# Swapping residues in a nanobody against a DUF6968 protein

The target is a DUF6968 domain-containing protein from Oxalobacteraceae.

Target sequence: MKIENPTIIATEEIIWLREDGDEILIQANVGKPYEQVGAWACPAALIGVDGRYPDIVGGSSMQALHLAIRLIRQRLEHLIDAGEVLLYRNDRNCRWDLDSLNTSFGLG

Starting nanobody, numbered sequentially along the chain: EVQLVESGGGLVQPGGSLRLSCTTSTSLDNVLVIGWYRQAPGKQRELVASIYYGGRIYYADSMKGRFTISRDNARNTVFLEMNNLTTEDTAVYYCNADVLEAFRGPIDYWGQGTQVTVSS

This is the structural model for those sequences.
Amino acid sequence: MKIENPTIIATEEIIWLREDGDEILIQANVGKPYEQVGAWACPAALIGVDGRYPDIVGGSSMQALHLAIRLIRQRLEHLIDAGEVLLYRNDRNCRWDLDSLNTSFGLG
Amino acid sequence: EVQLVESGGGLVQPGGSLRLSCTTSTSLDNVLVIGWYRQAPGKQRELVASIYYGGRIYYADSMKGRFTISRDNARNTVFLEMNNLTTEDTAVYYCNADVLEAFRGPIDYWGQGTQVTVSS
Repeated sequence: MKIENPTIIATEEIIWLREDGDEILIQANVGKPYEQVGAWACPAALIGVDGRYPDIVGGSSMQALHLAIRLIRQRLEHLIDAGEVLLYRNDRNCRWDLDSLNTSFGLG
Repeated sequence: EVQLVESGGGLVQPGGSLRLSCTTSTSLDNVLVIGWYRQAPGKQRELVASIYYGGRIYYADSMKGRFTISRDNARNTVFLEMNNLTTEDTAVYYCNADVLEAFRGPIDYWGQGTQVTVSS
């Protein structure tokens, strides 16, 4: 399920430098958790990579939020492990690595 | 519980082609990544190709140009088209998926595998 017009509450912008020299702006977005029957759901997206995911379901707003952030971290880790070059938006000389993922998105 | 069912394996001559299928018991809209691994006797299981949510595709370097992964969302099925096969492609091919599950996030599932044998 994907809630219509989610309120985005957090964003991380990442420059994905492609092998051909093209740059893709990745927007890692997390939306406001909302209540469902017997559950909570959290919008999550990696715009520029996979797009908007199904809203991530948890037993509480905290768990839904945590699982959404963890999904985003896991997918960014997949890119880094595959050898993709992810750069900071504000410093193209700095790369994202596992340490920066842990700092910004928490441990996996 | 999600089930992954592979089909399409068999015996083929060198230079031949095969098309493997993997059908999931869940909608592909719930899948973060789905793809193919293979394991030859005495070797480690290796990634062949995968499709991520949103359609991005990854191929292992050794497979580029000969193998094509694709999907049919309406049938919850992922395909691996294998061309110009050699005896080094002989292996059990496994479907693998990370499925987005409520209360758990992505959960890893494996099929039982399908044998591909390339022999004269």

Every structure and binding effect here is predicted by computer, and none is measured in the lab.

## L32V

What happens when CDR1's Leu32 shrinks to valine? Predicted binding is improved. The leucine touches the target's Tyr53 and Leu71, while the valine sits against Leu71 and Arg75 on a target helix. The binder's Val33 also reaches Arg75, and its Gly54 gains a backbone hydrogen bond to target Asp50. The shorter side chain may let the loops settle closer. This mutant becomes the parent sequence.

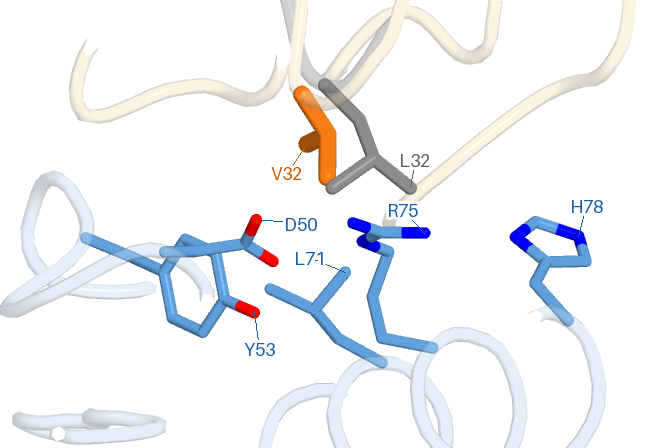
L32V near target Tyr53, Leu71 and Arg75, with the old side chain gray, the new one orange and target residues blue. Throughout, dashed lines are the polar contacts of just the one model drawn; some don't hold up in repeat predictions, and the text doesn't count them.

## Y58I and P106A

How do Y58I in CDR2 and P106A in CDR3 fare together? They are predicted to stabilize the complex. Binder Tyr58 hydrogen-bonds to the target's Ala82 backbone and Glu84; isoleucine trades those bonds for greasy contact with target Trp16. Ala106 only grazes the helix where proline rested on target Leu71 and Gln74. Either swap could be responsible, and both join the parent sequence.

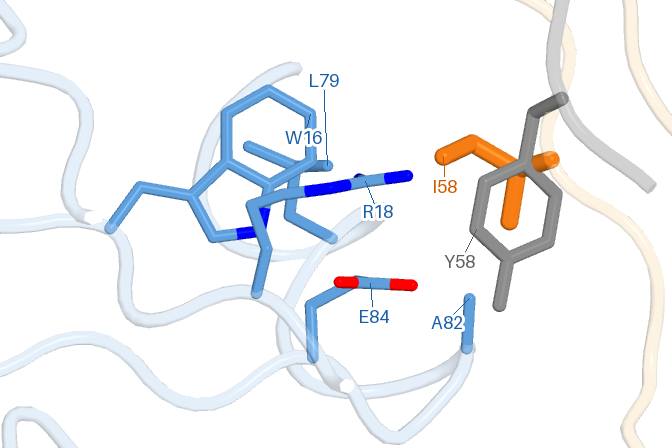
Y58I with target Trp16, Ala82 and Glu84.

## R56F

What does phenylalanine do in place of CDR2's Arg56? Predicted binding is sharply reduced. The arginine lies against the target's Trp16 and Val49 and hydrogen-bonds to the Gly48 backbone. The mutant docks differently, with Phe56 on target Ala39 and Val57 through Gly59, the patch that the parent's Phe103 occupies. The new ring may be competing for that site.

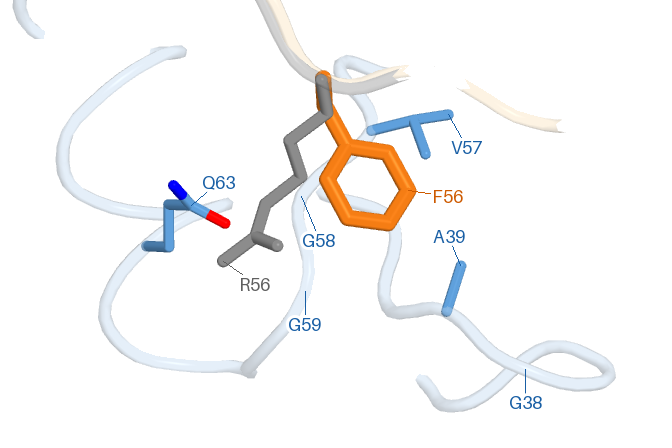
R56F by target Ala39, Val57 and Gly58, with the parent laid onto the mutant's pose.

## R56F and F103Y

What if R56F is paired with F103Y in CDR3? The pair is predicted to be highly damaging, and no reliable binding pose emerges. In the parent, Phe103 covers the target's Ala39 patch and forms a backbone hydrogen bond with Val57. Since R56F already does badly alone, this says little about the added hydroxyl.

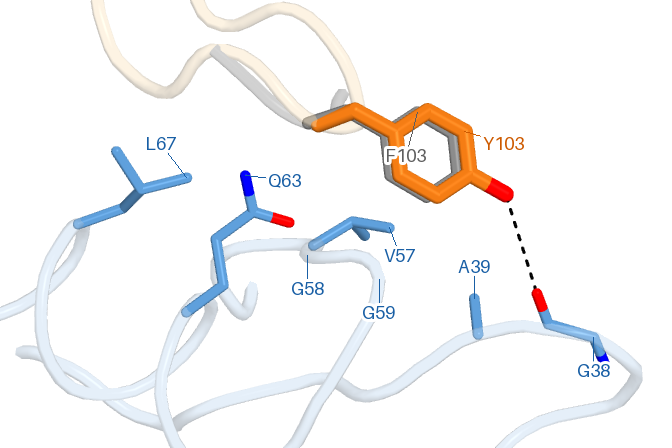
F103Y near target Ala39, Val57 and Gly59.

## R56Y

And tyrosine at binder position 56? It is predicted to destabilize the complex greatly. Like the phenylalanine, it leaves target Trp16 and Val49 for the Ala39 patch, here adding a hydrogen bond to the Gly38 backbone. Meanwhile, the binder's Val33 and Tyr52 lose target His78. In this parent, both rings seem to favor a poorer arrangement.

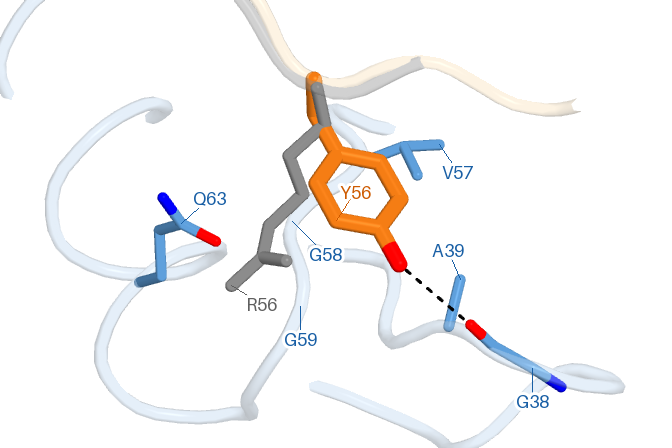
R56Y by target Gly38, Ala39 and Val57, with the parent laid onto the mutant's pose.

## Y53F

How does CDR2's Tyr53 fare without its hydroxyl? Predicted binding is reduced. Phenylalanine still touches the target's Asp50, Tyr53 and Pro54, but the backbone hydrogen bond to Asp50 disappears, as does the bond from binder Tyr52 to target His78. Neither involves the deleted hydroxyl, so the effect is probably indirect.

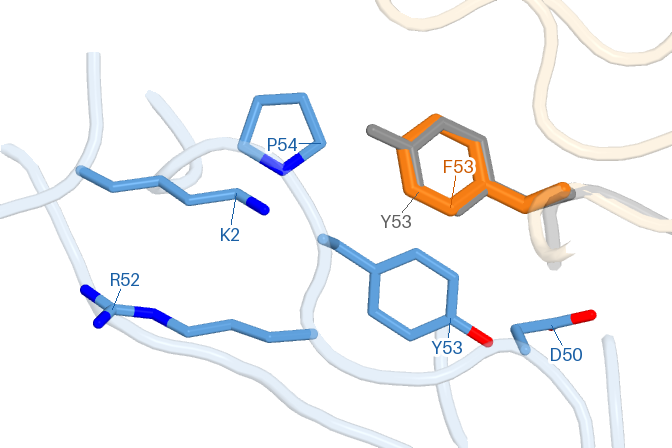
Y53F with target Asp50, Tyr53 and Pro54.

## A106M

What comes of lengthening CDR3's Ala106 to methionine? Predicted binding is essentially unchanged. Methionine fills out the contact with target Leu71, Gln74 and Arg75, and its backbone hydrogen-bonds to Gln74. However, binder Val32 loses target Leu71 and Val33 loses His78, so gains and losses may cancel. The parent keeps alanine.

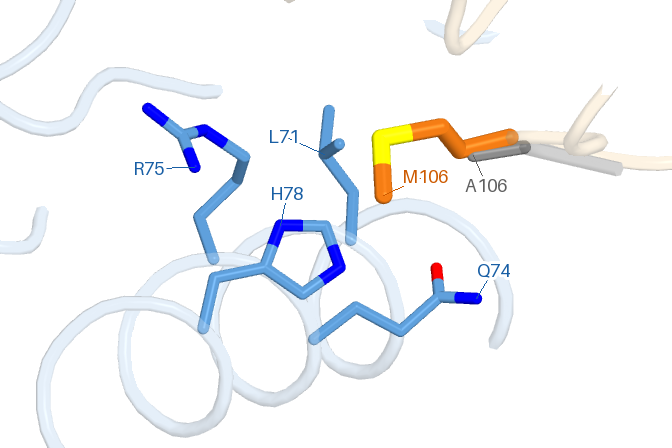
A106M against target Leu71, Gln74 and Arg75.

## Y52I and A106K

What about Y52I in CDR2 alongside A106K? Predicted binding is greatly reduced. Binder Tyr52 spans the target's Val49, Arg75, His78 and Leu79 and hydrogen-bonds to His78; isoleucine retains only Val49. Lys106 rests on target Leu71 and Gln74, bringing positive charge to a helix already rich in arginine. Either change could be costly.

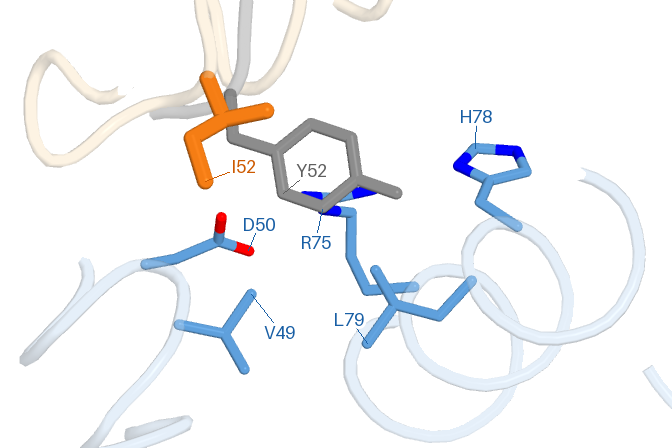
Y52I near target Val49, Arg75, His78 and Leu79.

## S50L and R104W

How does the nanobody take S50L in CDR2 plus R104W in CDR3? The combination is predicted to be very damaging. Binder Ser50 brushes target His78, whereas leucine finds no lasting partner. Trp104 keeps the arginine's backbone bond to target Arg70 but adds nothing. Elsewhere, binder Ile58 loses target Trp16 and Val33 loses Arg75, hinting that the extra bulk unsettles the fit.

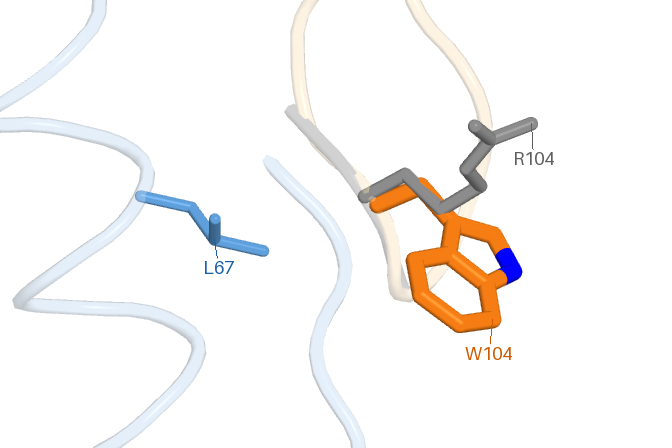
R104W near target Leu67.

## Y52F and L100E

What is the effect of Y52F with L100E in CDR3? The swaps are predicted to be tolerated, with no clear gain, and are not kept. Phe52 preserves tyrosine's packing without the hydrogen bond to target His78. Glu100 retains target Ile56 but gives up leucine's contacts with Pro54 and Leu71. New contacts from binder Ile58 to target Leu79 and Glu84 may compensate.

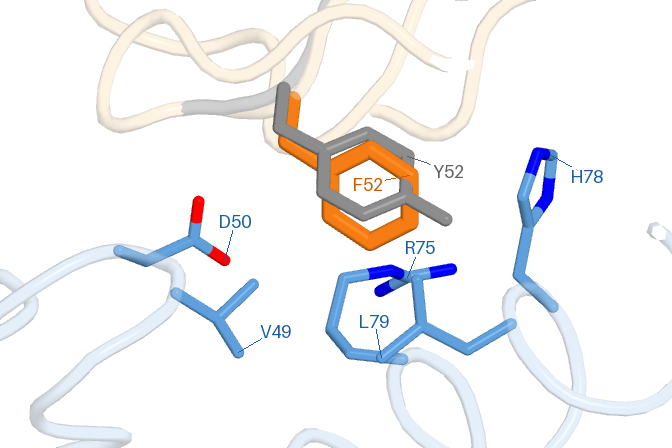
Y52F among target Val49, Arg75, His78 and Leu79.

## Y53R

How does arginine fare at binder position 53? It is predicted to destabilize the complex. It keeps tyrosine's packing partners and hydrogen-bonds to the target's Arg52 backbone, but loses the bond to Asp50. Its positive charge also lands near target Lys2, where repulsion may contribute.

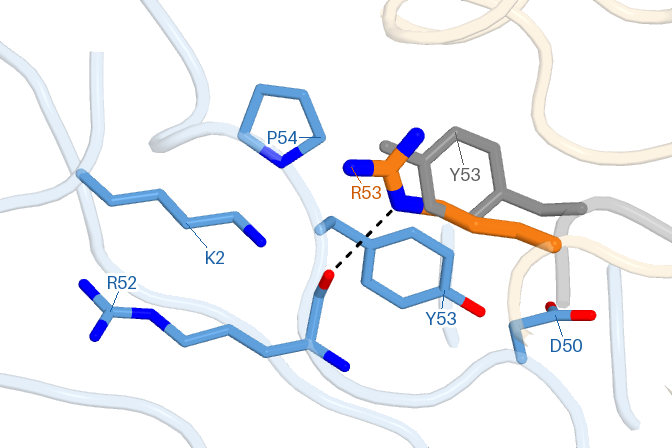
Y53R with target Lys2, Asp50 and Arg52.

## I58N and A102L

What follows from I58N together with A102L in CDR3? Predicted binding stays about the same, so the parent stands. Asn58 gives up isoleucine's contact with target Trp16 and merely skims Glu84. Leu102 touches target Val57, just as alanine does. Unless the effects offset each other, both positions have some latitude.

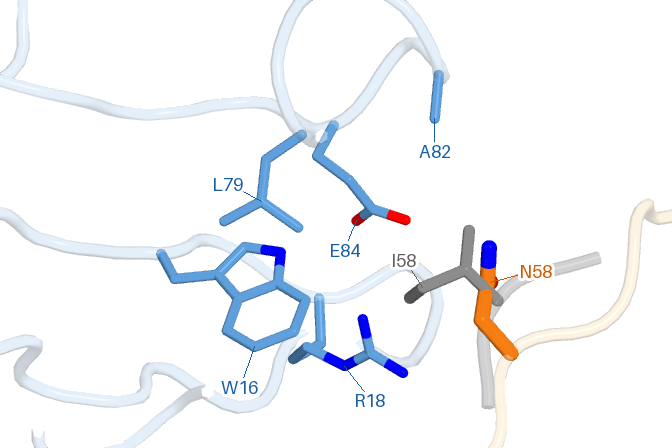
I58N near target Trp16 and Glu84.

## Y52H

What does histidine do at binder position 52? Predicted binding is reduced. It touches and hydrogen-bonds to target Arg75, but no longer reaches Val49, His78 or Leu79 as tyrosine does. A small polar ring seems a poor match for this partly hydrophobic site.

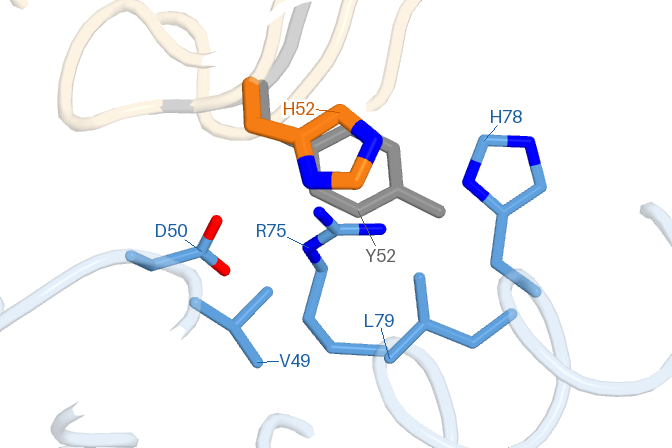
Y52H with target Val49, Arg75 and His78.

## G54F and F103L

How do G54F in CDR2 and F103L play out? They are predicted to destabilize the complex severely, leaving no trustworthy pose. The parent's Gly54 makes a backbone bond to target Asp50 and may have no room for a ring. Leucine may also cover the target's flat Gly58 and Gly59 surface less well than Phe103. The two effects cannot be separated.

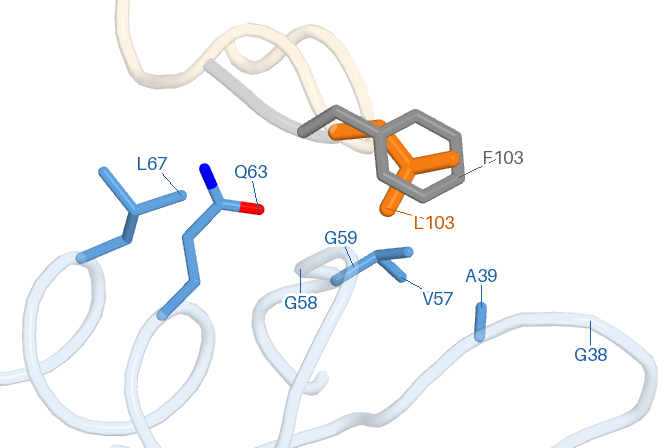
F103L near target Ala39, Val57 and Gly58, with the mutant laid onto the parent's pose.

## Y52W and Y53L

What if both CDR2 tyrosines change, through Y52W and Y53L? Predicted binding is roughly unchanged, and neither swap is adopted. Trp52 leaves target Arg75 and His78 but reaches Trp16 while keeping Val49 and Leu79. Leu53 touches only the target's Tyr53. The Asp50 bond goes here too, so its loss need not be decisive; the larger ring may make up for it.

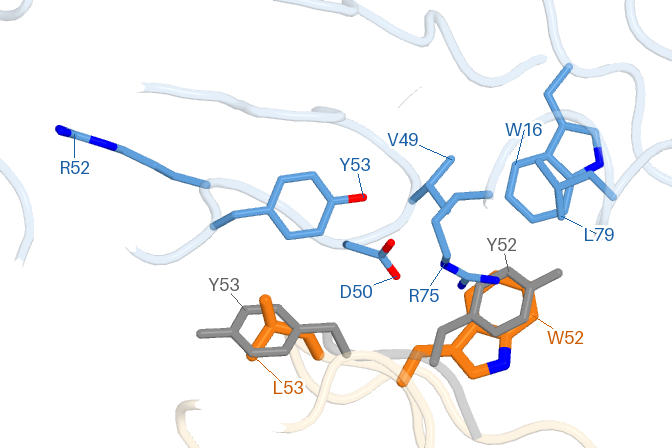
Y52W and Y53L with target Trp16, Val49, Tyr53 and Leu79.

## Y52N and A106P

What does Y52N do when A106P restores the original proline? Predicted binding falls steeply. Asn52 hydrogen-bonds to the target's Val49 backbone and Asp50 but abandons tyrosine's helix contacts, and binder Tyr53 loses Asp50. Pro106 returns to target Leu71 and Gln74. The lost packing at 52 is a plausible cause, though neither swap is isolated.

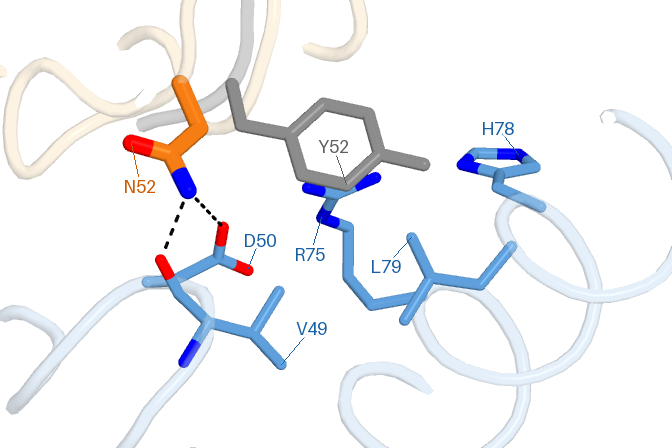
Y52N near target Val49, Asp50 and His78.

## V33I and Y52D

How about V33I in CDR1 with Y52D? The pair is predicted to be damaging. Asp52 forms a salt bridge with target Arg75, but sits near the like-charged Asp50 and sheds tyrosine's hydrophobic contacts. Ile33 keeps target Arg75 and loses His78. The salt bridge apparently cannot cover these costs.

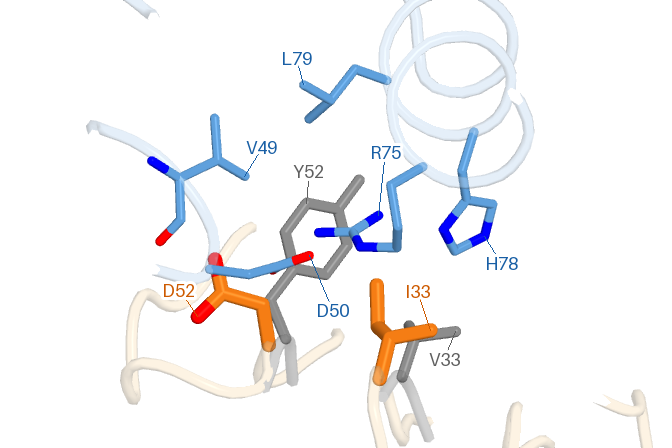
Y52D and V33I near target Asp50, Arg75 and His78.

## Y52L and R56F

What happens when Y52L accompanies R56F? The combination is predicted to be advantageous and becomes the parent sequence. Leu52 touches tyrosine's old site only lightly. Phe56 now stays on target Trp16 and Val49 and adds Ile24, a hydrophobic cluster well suited to a ring, while binder Ile58 gains target Leu79 and Glu84. Because R56F alone does so poorly, Leu52 makes the difference, perhaps by giving the loop room to seat the ring.

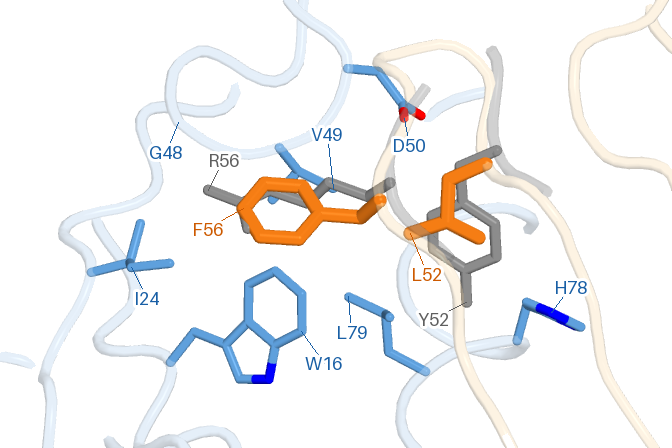
Y52L and R56F with target Trp16, Ile24, Val49 and Leu79.

## V32L and G105I

How does the parent respond to V32L plus G105I in CDR3? Predicted binding is drastically reduced, with no dependable pose. Binder Val32 had nestled against target Tyr53, Leu71 and Arg75, and Gly105 lay just off Leu67 and Arg70. Leucine at 32 docks in the starting design, so crowding or lost flexibility at 105 is a reasonable but unproven suspect.

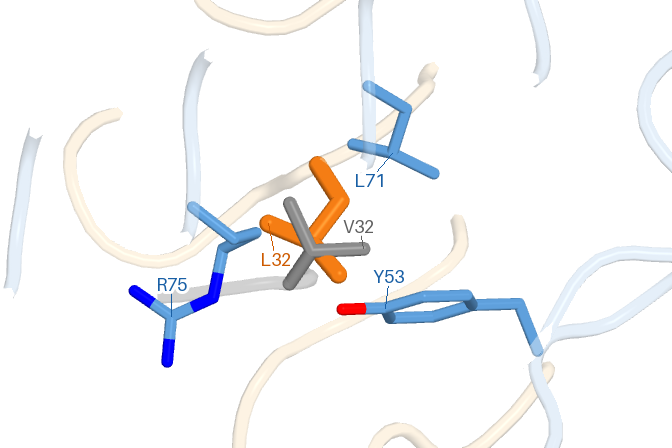
V32L near target Tyr53, Leu71 and Arg75.

## What this target wants

The best design carries L32V, Y52L, R56F, Y58I and P106A. Its predicted binding is much improved over the start, and its interface is modelled with confidence.

Final sequence: EVQLVESGGGLVQPGGSLRLSCTTSTSLDNVVVIGWYRQAPGKQRELVASILYGGFIIYADSMKGRFTISRDNARNTVFLEMNNLTTEDTAVYYCNADVLEAFRGAIDYWGQGTQVTVSS

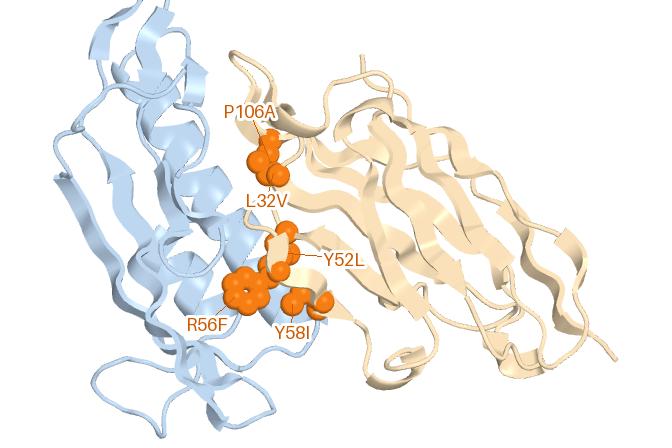
The final complex, with the target pale blue, the binder pale orange and changed side chains as orange spheres.

The predictions favor compact hydrophobic residues in CDR1, with Val32 and Val33 against the target helix bearing Leu71, Arg75 and His78. In CDR2, they favor Phe56 on the target's Trp16, Ile24 and Val49 when Leu52 accompanies it, with Ile58 alongside. Binder Tyr53 and Gly54 hold target Asp50 through their backbones.

In CDR3, Phe103 covers the target's glycine-rich patch and bonds to the Val57 backbone in the best model, although it is never swapped alone. Salt bridges join binder Asp98 to target Arg75 and binder Lys64 to target Glu19. Binder positions 100, 102 and 106 appear more forgiving.

The predictions disfavor small polar residues at binder position 52, arginine or phenylalanine at 53, and a ring at 56 while Tyr52 remains. Added bulk at 50, 54, 104 or 105 also looks risky, though that evidence comes only from double mutants.